Nanobody mutations against peptidyl-tRNA hydrolase

Target, peptidyl-tRNA hydrolase from Methanosarcina acetivorans: MSEYKQCIVTRDDLKLSKGKFAVQVAHAALSAAEWASKSDLEKWKEGGQKKIVLRVPTIKDLYELKEKARREGLPTALIQDAGLTEIPAGTVTVLGIGPAKEEVIDKVTRDLKLV

Starting nanobody, numbered sequentially along the chain: EVKLVESGGGLVQPGGSLRLSCAASGFIKRINDMAWYRQTPGKQRDLVADIFNNGPIFYGDSVKGRFTISRDNTKNTVYLQMNSLKPEDTAVYYCTAYVLSSSDGGRSYFSWGQGTQVTVSS

The two are predicted to dock like this:
């Protein structure tokens, strides 16, 4: 049975409160899922909407992952904050990748650290 | 398929400004993001600016604060306003769109424009 997952990639160089961090992760999950094929979306939902939250050091690392995900044909979404008080407005905070087959997601994210 | 046509390149003095345009046509509903890249001879294409369908924008470090990407949805056109131009901004500028498949049998792909030359020189 093929498994499906979504990865949400965060930046270590941002300091967000727990609540704001959680909201940014939620934004990325929804926004990226809107771009999945119907088949991938439904199989991911049937499997319980598995999500993995990963971390990278900087925004440059997010960009590199976005480009890598695009080369693999994966859906992506970047999230900018809407005016969070602890960071400047318009700051890119998280990247959503997928949902898609786990083996395709792993090509992009295998070596990243968990949050 | 999505087709991209760039315009607005040219020769400009240091400190000057140019505005590039990229008009998208065809089946545009599955465009996930559009971006500007630039390339100098013998080097890889570098990201200049990227605008996602839902609004988020990302800039390359070398252009941040000087360039602005924007979108006119009524014309299906993305713009790159380039201010305070420097000789190191000289490059061929390419527009690209990442188009996601809407079906299991379809393939996601990049559409690229033909490129437009920007030259910043005295």
């Amino acid at each position: 049975m093929s498994e499906y997952k979504q990865c949400i990639v965060t930046r270590d160089d941002l300091k967000l409160s727990k609540g704001k961090f959680a909201v940014q992760v939620a934004h990325a999950a929804l926004s990226a899922a809107e771009w999945a094929s119907k088949s991938d979306l439904e199989k991911w939902k049937e499997g319980g909407q598995k999500k993995i939250v990963l971390r990278v050091p900087t925004i440059k690392d997010l960009y590199e992952l976005k480009e890598k995900a695009r080369r693999e044909g994966l859906p992506t979404a970047l999230i900018q904050d809407a005016g969070l008080t602890e960071i400047p407005a318009g700051t890119v905070t998280v990247l959503g990748i997928g949902p898609a087959k786990e083996e395709v997601i792993d090509k992009v994210t295998r070596d990243l650290k968990l949050v | 398929e999505v087709k991209l046509v760039e315009s607005g390149g040219g020769l400009v003095q240091p400190g000057g400004s140019l505005r590039l345009s990229c008009a998208a046509s065809g089946f545009i509903k599955r465009i996930n993001d559009m971006a500007w890249y630039r390339q100098t001879p013998g080097k890889q294409r570098d990201l200049v600016a990227d605008i996602f369908n839902n609004g988020p924008i990302f800039y390359g470090d070398s252009v941040k604060g000087r360039f602005t990407i924007s979108r006119d949805n009524t014309k299906n056109t993305v713009y790159l306003q380039m201010n305070s131009l420097k000789p190191e901004d000289t490059a061929v500028y390419y527009c690209t769109a990442y188009v996601l498949s809407s079906s299991d049998g379809g393939r996601s792909y990049f559409s690229w424009g033909q490129g437009t030359q920007v030259t910043v020189s005295s």

All structures and binding effects here are computed predictions, which only experiments could confirm.

1. In the starting design, our first baseline, Phe58 in the binder's CDR2 rests against target Ile59 and Tyr63. What does Phe58→Leu do?

Result: Predicted affinity is about the same, and the baseline stays. Leucine keeps target Tyr63 and trades Ile59 for Lys66 and Leu78, suggesting that this position does not need an aromatic ring.

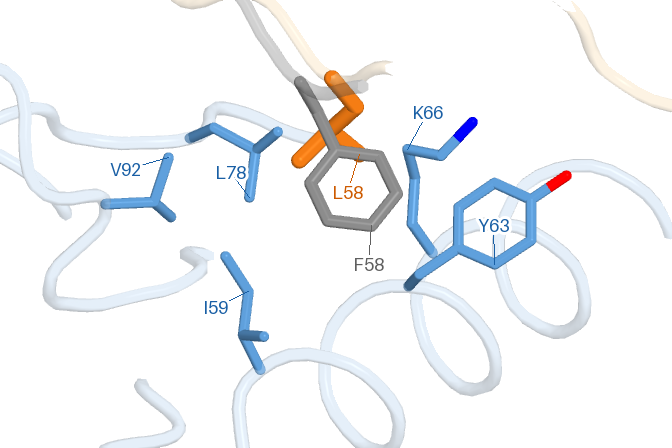
Phe58→Leu, with the old side chain in gray, the new one in orange, and target residues including Ile59, Tyr63, Lys66 and Leu78 in blue. Here and below, any dashes link polar atoms that lie close in one sampled model; the text counts only contacts that most of the models share.

2. Pro56 in CDR2 lies against target Leu78 and Gln80, while Ser108 in CDR3 grazes target Gly73. How does Pro56→Leu + Ser108→Arg fare?

Result: This variant is expected to be a far weaker binder. It cannot be placed reliably on the target, so there are no contacts to explain the loss or assign it to either mutation.

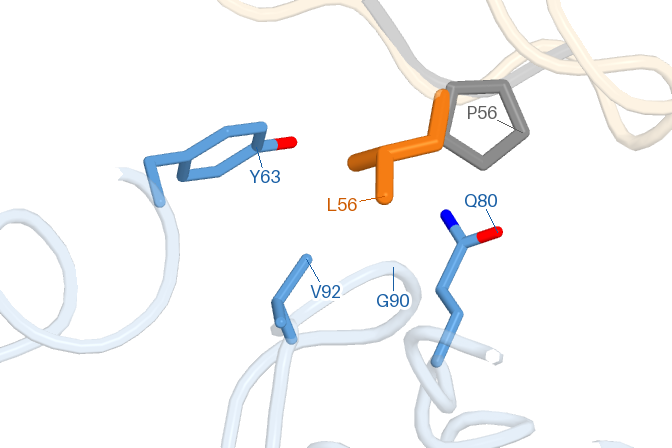
Pro56→Leu near target Tyr63, Gln80 and Val92, with the old binder laid onto the new pose.

3. Leu100 in CDR3 packs against target Trp35 and Pro75, and binder Ser108 only brushes target Gly73. What follows from Leu100→Lys + Ser108→Arg?

Result: Predicted affinity increases, and this variant becomes the baseline. Lys100 stays against target Trp35 and hydrogen bonds to the backbone of Glu34 and Ala36. Binder Arg108 bonds to the target backbone at Trp35 and Gly73 and rests on Pro75. The binder shifts, losing some CDR1 hydrogen bonds. Long, positive side chains probably suit these backbone carbonyls, though neither mutation can be credited alone.

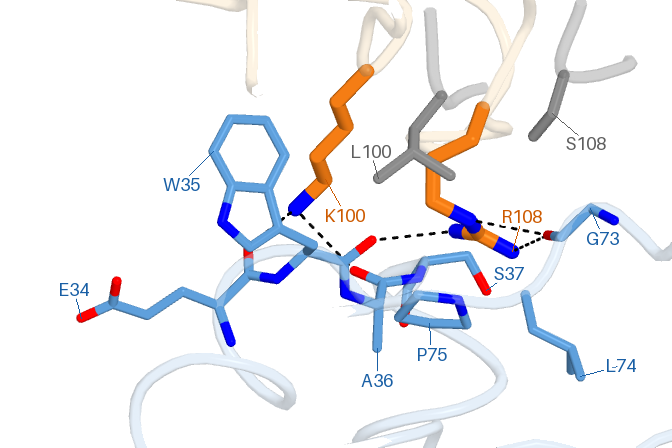
Leu100→Lys + Ser108→Arg with target Glu34, Trp35, Ala36, Gly73 and Pro75.

4. Binder Pro56 now touches target Leu78, Gln80 and Val92. What is the effect of Pro56→His?

Result: The mutation is predicted to be very harmful, and no dependable binding pose emerges. A polar, flat histidine ring may fit poorly on this largely nonpolar patch.

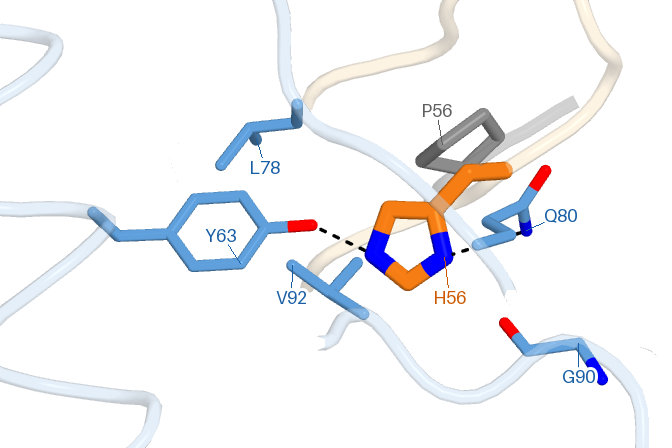
Pro56→His beside target Leu78, Gln80 and Val92.

5. Asp33 in CDR1 forms a salt bridge with target Arg70, and Phe110 in CDR3 leans on the same arginine. What happens with Asp33→Ser + Phe110→Leu?

Result: The pair is predicted to be harmless but brings no gain, so the baseline stands. Ser33 hydrogen bonds to target Arg70, while binder Leu110 has no lasting contact. New bonds from binder Asn32 to target Thr76 may help offset the losses.

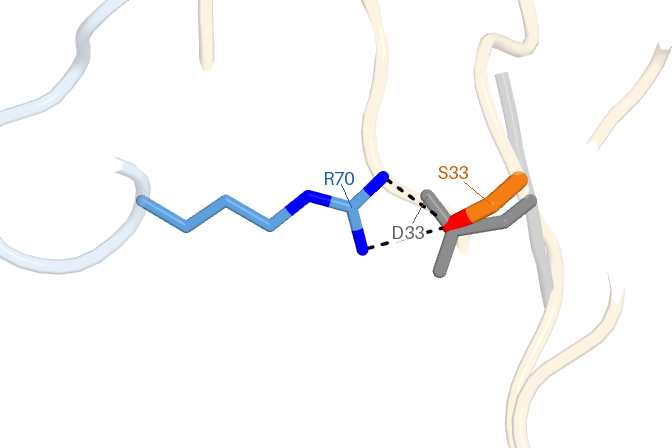
Asp33→Ser beside target Arg70.

6. Binder Asp33 pairs with target Arg70, and Gly106 in CDR3 lightly touches target Trp35 and Ser37. How does Asp33→Gln + Gly106→Tyr compare with the baseline?

Result: Predicted affinity decreases sharply, with no reliable pose. Glutamine removes a charge and tyrosine adds bulk at a flexible loop position; either or both could be responsible.

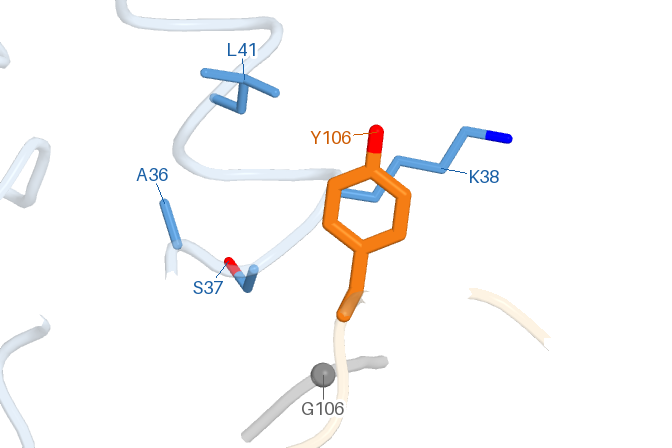
Gly106→Tyr near target Ala36, Ser37, Lys38 and Leu41.

7. Gly55 in CDR2 just reaches target Gln80. Binder Lys100 lies on target Trp35 and bonds to the backbone on either side of it. What does Gly55→Leu + Lys100→Ile do?

Result: The pair is expected to reduce affinity, with some doubt, and is not kept. The pose shifts, and binder Leu55 makes only glancing contacts. Ile100 still touches target Trp35, but its side chain cannot donate hydrogen bonds, a plausible cost that this variant does not isolate.

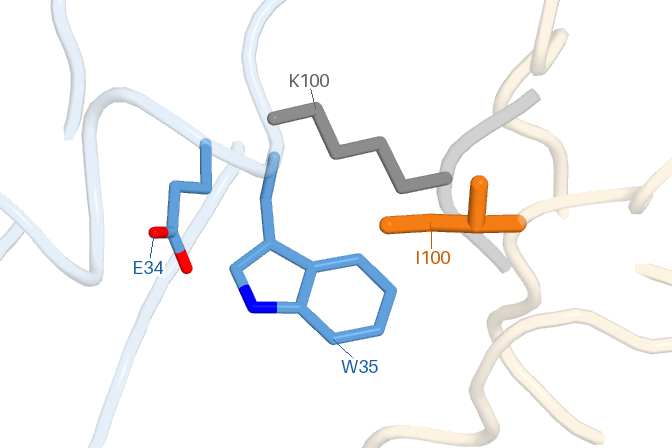
Lys100→Ile near target Glu34 and Trp35, with the old binder laid onto the new pose.

8. Gly105 in CDR3 shares a backbone-to-backbone hydrogen bond with target Lys38. What comes of Gly105→Asp?

Result: Predicted affinity is essentially unchanged, and so the baseline remains. Aspartate keeps that bond and adds others to target Lys38 and Ser39. Bonds are lost elsewhere, to target Arg70 and Leu74, which may cancel the gain.

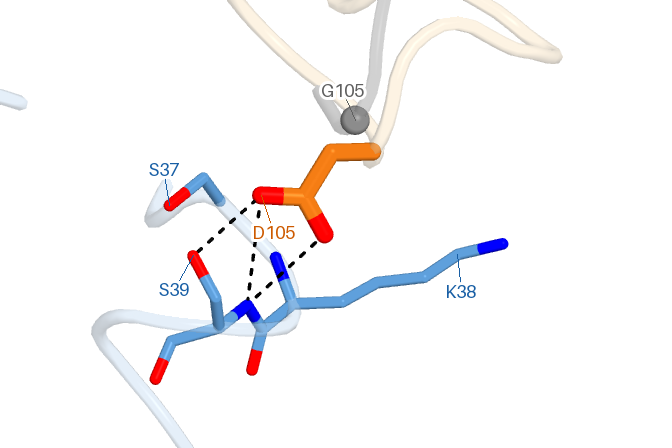
Gly105→Asp with target Ser37, Lys38 and Ser39.

9. Binder Pro56 sits on target Leu78, Gln80 and Val92, binder Phe58 on target Tyr63, and binder Lys100 on target Trp35 and the adjoining backbone. How does Pro56→Leu + Phe58→Ile + Lys100→Leu fare?

Result: The variant is expected to be a weaker binder. All three new side chains keep the same packing partners, but the hydrogen bonds to target Glu34 and Ala36 disappear. As in variant 7, losing the lysine is a suspect, although it is not tested alone.

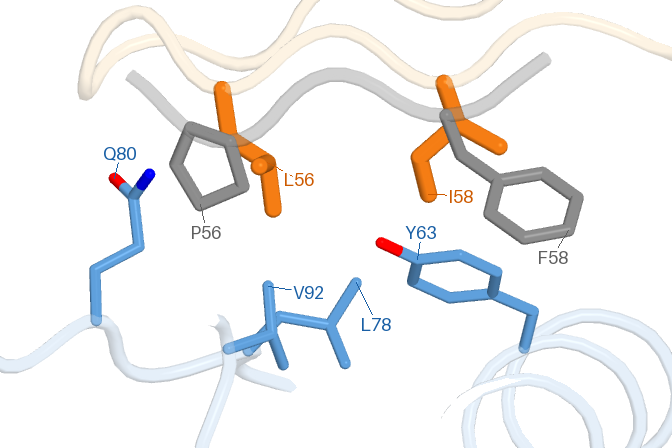
Pro56→Leu + Phe58→Ile against target Tyr63, Leu78, Gln80 and Val92.

10. Binder Arg108 bonds to the target backbone at Trp35 and Gly73 and touches Pro75. What does the charge reversal Arg108→Glu do?

Result: It is predicted to be harmful. The binder shifts, and glutamate merely rests against target Trp35. A negative side chain probably sits poorly among backbone carbonyl oxygens, and the lost packing with target Pro75 may also matter.

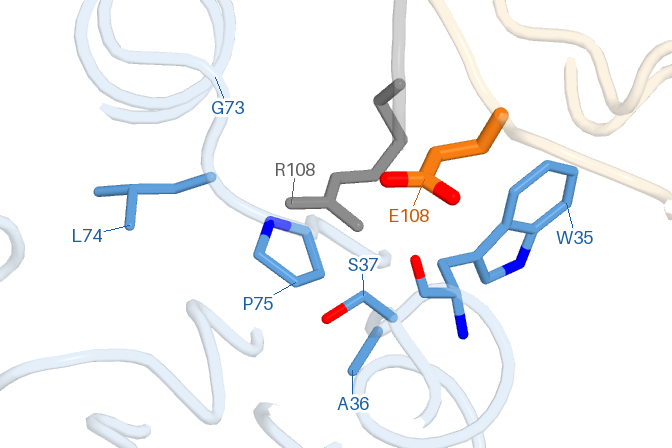
Arg108→Glu near target Trp35, Gly73 and Pro75.

11. Binder Phe58 packs against target Tyr63. What happens with Phe58→Ile alone?

Result: The mutation is expected to enhance affinity and joins the baseline. Isoleucine touches both Tyr63 and Leu78 of the target, and binder Tyr98 gains a bond to the backbone of target Gly73. Its branched shape may fit this patch well; leucine makes little difference in variant 1, though on another baseline.

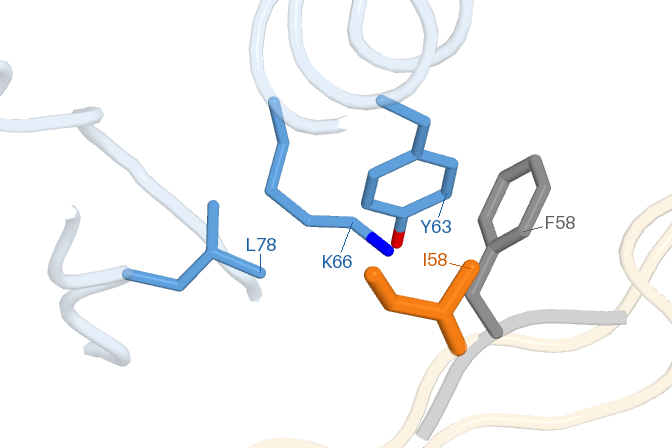
Phe58→Ile with target Tyr63, Lys66 and Leu78.

12. Binder Gly55 makes only faint contact with target Gln80. How does Gly55→Thr compare?

Result: Predicted affinity holds about level, and glycine stays. Threonine hydrogen bonds to target Gln80, but the pose shifts and other polar contacts are exchanged: target Lys66, for example, pairs with binder Asp33 instead of Asp50. The gains and losses appear to balance.

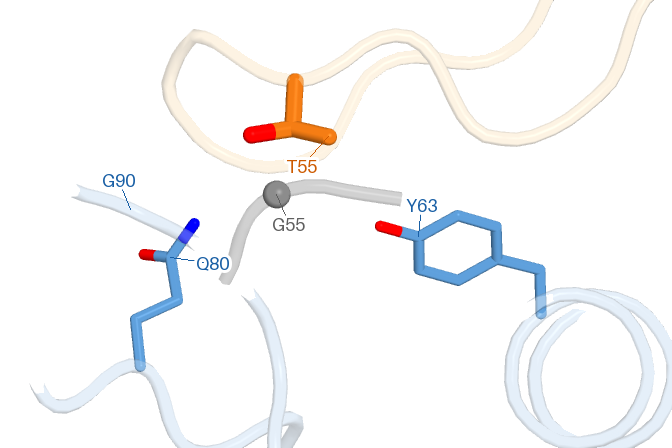
Gly55→Thr near target Tyr63, Gln80 and Gly90, with the old binder laid onto the new pose.

13. In CDR3, Tyr98 lies against target Arg70 and bonds to the backbone of Gly73 and Leu74. Binder Lys100 and Arg108 rest on target Trp35 and Pro75, respectively, and bond to nearby backbone. What follows from Tyr98→Leu + Lys100→Arg + Arg108→Pro?

Result: A far weaker binder is expected. Leu98 and Pro108 scarcely reach the target, while binder Arg100 keeps target Trp35 and the bond to Glu34. The loop seems to lose too much of its hold, but the three effects cannot be separated here.

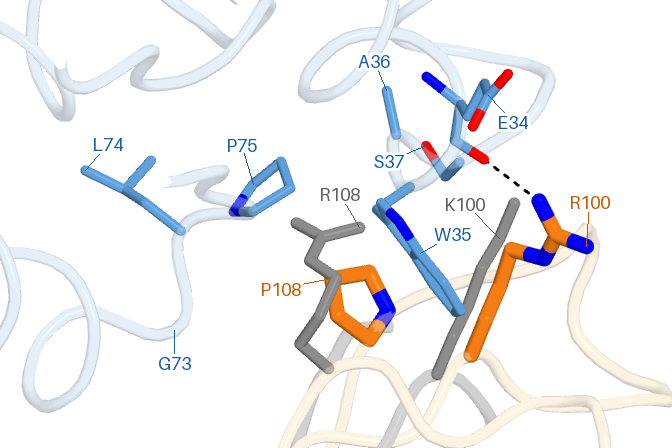
Lys100→Arg + Arg108→Pro with target Glu34, Trp35, Ser37, Gly73 and Pro75.

14. Binder Asp33 still forms its salt bridge with target Arg70. What does Asp33→Glu, one carbon longer, do?

Result: Predicted affinity decreases. Glutamate pairs with target Lys66 instead, the pose shifts, and binder Asn32 and Tyr98 lose their contacts with target Arg70. Since the charge is the same, the extra reach is the likely cause.

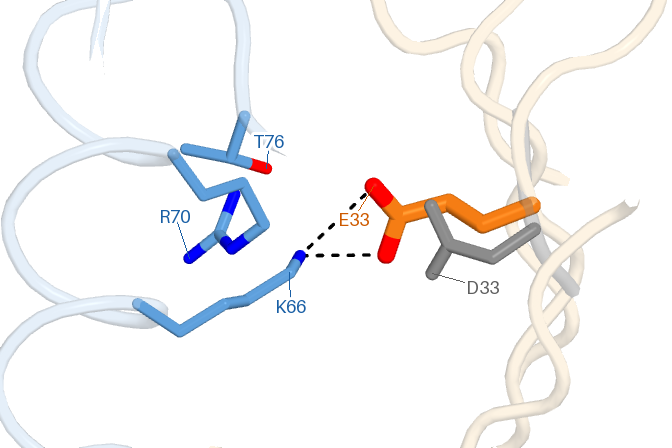
Asp33→Glu near target Lys66, Arg70 and Thr76.

15. Asp50 in CDR2 makes a salt bridge with target Lys66. What is the effect of Asp50→Ser?

Result: The mutation is expected to reduce affinity greatly, and the binder's placement becomes uncertain. A short, neutral serine probably cannot replace a negative charge facing target Lys66 and nearby Arg70.

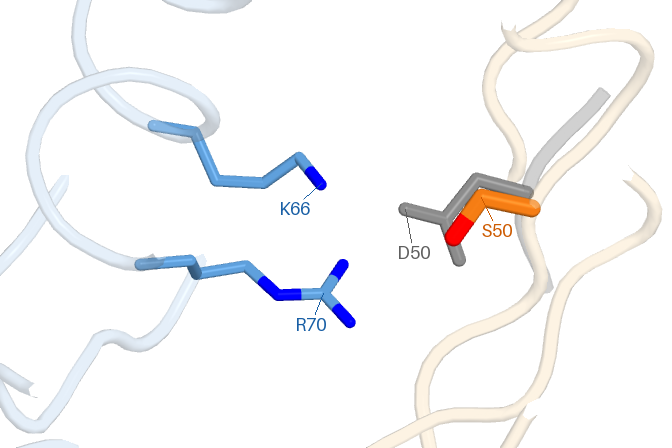
Asp50→Ser beside target Lys66 and Arg70.

16. Binder Asp33 pairs with target Arg70, binder Pro56 lies on target Leu78 and Gln80, and binder Gly105 now only skims target Ser37 and Lys38. How does Asp33→Ser + Pro56→Leu + Gly105→Asp fare?

Result: The combination is predicted to be helpful and becomes the baseline. Ser33 hydrogen bonds to target Arg70, which gains a salt bridge with binder Asp50. Leu56 extends the packing to target Val92, and binder Asp105 bonds to target Lys38 and Ser39. Each mutation has appeared in a variant that brought no gain, so the benefit may depend on their combination or on this baseline.

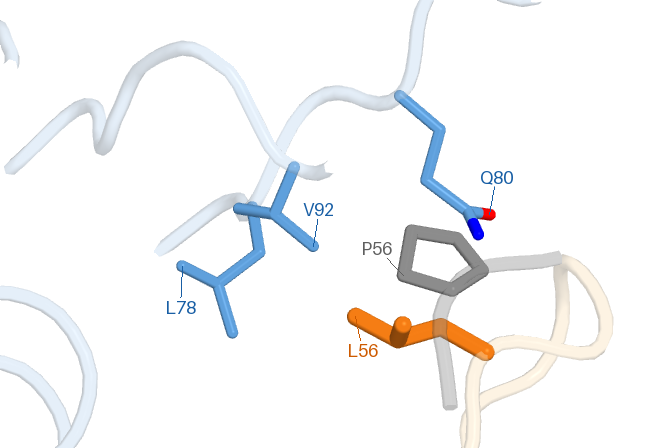
Pro56→Leu against target Leu78, Gln80 and Val92.

17. Binder Arg108 retains its bonds to the target backbone at Trp35 and Gly73 and its contact with Pro75. What happens with Arg108→Pro alone?

Result: This variant is expected to be a stronger binder and is the new baseline. Proline keeps only the packing against target Pro75. Binder Asp104 gains backbone-to-backbone bonds with target Lys38 and Ser39, while binder Asp105 and Lys100 give up some bonds. Proline may stiffen CDR3 in a favorable shape, outweighing the loss of arginine's hydrogen bonds.

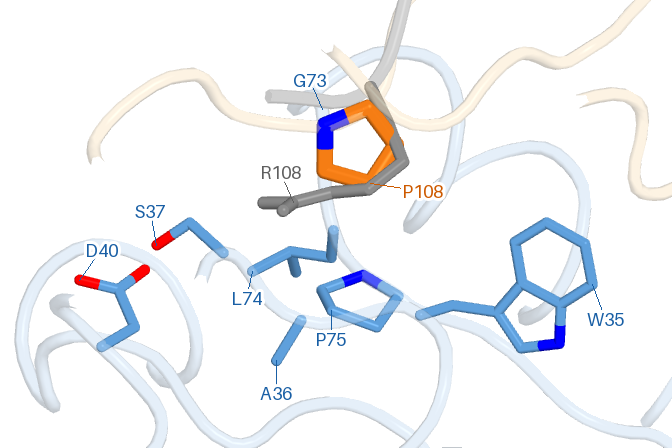
Arg108→Pro near target Trp35, Gly73 and Pro75.

18. Binder Phe110 leans on target Arg70. What does Phe110→Leu do by itself?

Result: It is predicted to be harmful. As in variant 5, leucine finds no steady partner on the target. The broad aromatic ring probably covers the arginine in a way that the smaller side chain cannot.

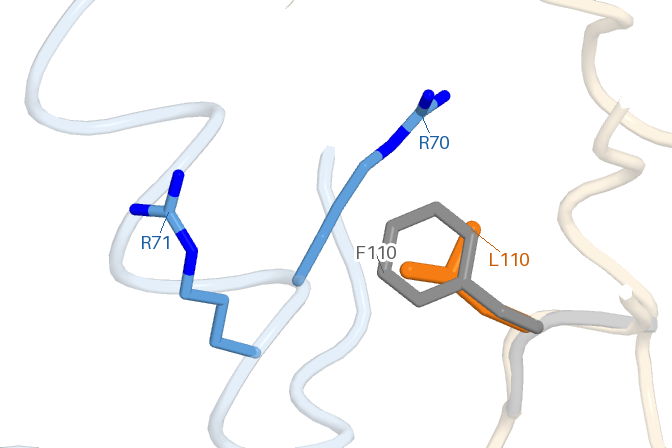
Phe110→Leu beside target Arg70 and Arg71.

19. Binder Tyr98 lies against target Arg70 and bonds to the backbone of Leu74. What comes of Tyr98→Leu alone?

Result: Predicted affinity decreases steeply, and no trustworthy pose is found. Leucine lacks both the ring and the hydroxyl, which likely anchor CDR3 together. This mutation may also explain much of the loss in variant 13.

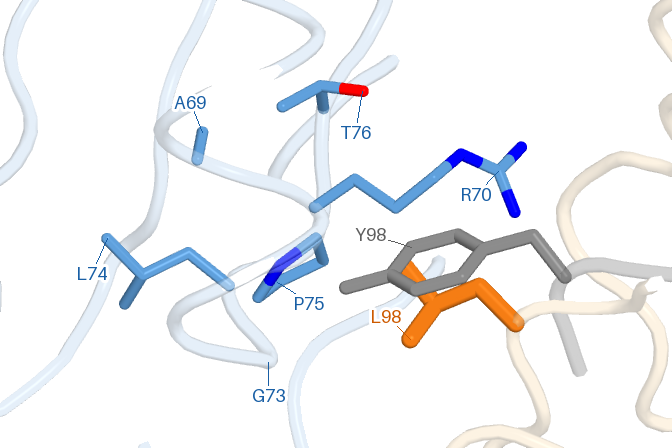
Tyr98→Leu near target Arg70, Gly73 and Leu74.

The best design is variant 17, which is expected to be a far stronger binder than the starting nanobody. Relative to the start, it carries Asp33→Ser + Pro56→Leu + Phe58→Ile + Leu100→Lys + Gly105→Asp + Ser108→Pro.

Final sequence: EVKLVESGGGLVQPGGSLRLSCAASGFIKRINSMAWYRQTPGKQRDLVADIFNNGLIIYGDSVKGRFTISRDNTKNTVYLQMNSLKPEDTAVYYCTAYVKSSSDDGRPYFSWGQGTQVTVSS

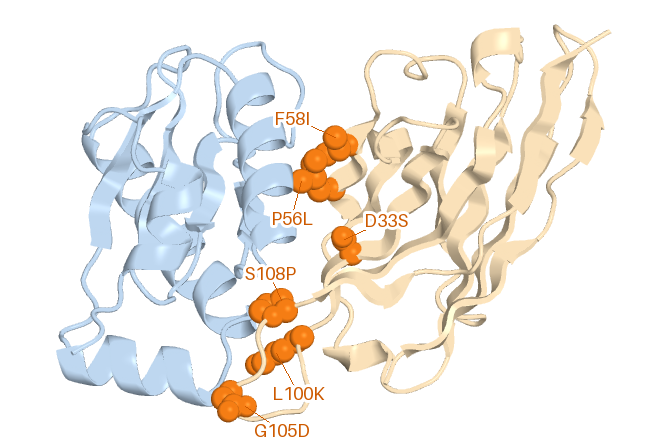
The final complex, with the target in pale blue, the binder in pale orange and the side chains that differ from the start as orange spheres.

The predictions favor a binder that meets target Lys66 and Arg70 with a negative charge and aromatic rings. Binder Asp50 bridges both residues, Tyr98 and Phe110 pack against the arginine, and a short polar side chain at 33, serine or aspartate, also engages it. On the target patch of Tyr63, Leu78 and Val92, they favor aliphatic side chains: isoleucine at binder position 58, and proline or, depending on the other mutations, leucine at 56.

In CDR3, they favor lysine at 100, which both packs against target Trp35 and bonds to the adjoining backbone, and proline at 108 against target Pro75, with the binder's loop bonding to target Lys38 and Ser39. They argue against removing the charge at binder position 50 or the rings at 98 and 110, against histidine at 56 and glutamate at 33 or 108, and, less certainly, against a purely nonpolar side chain at 100.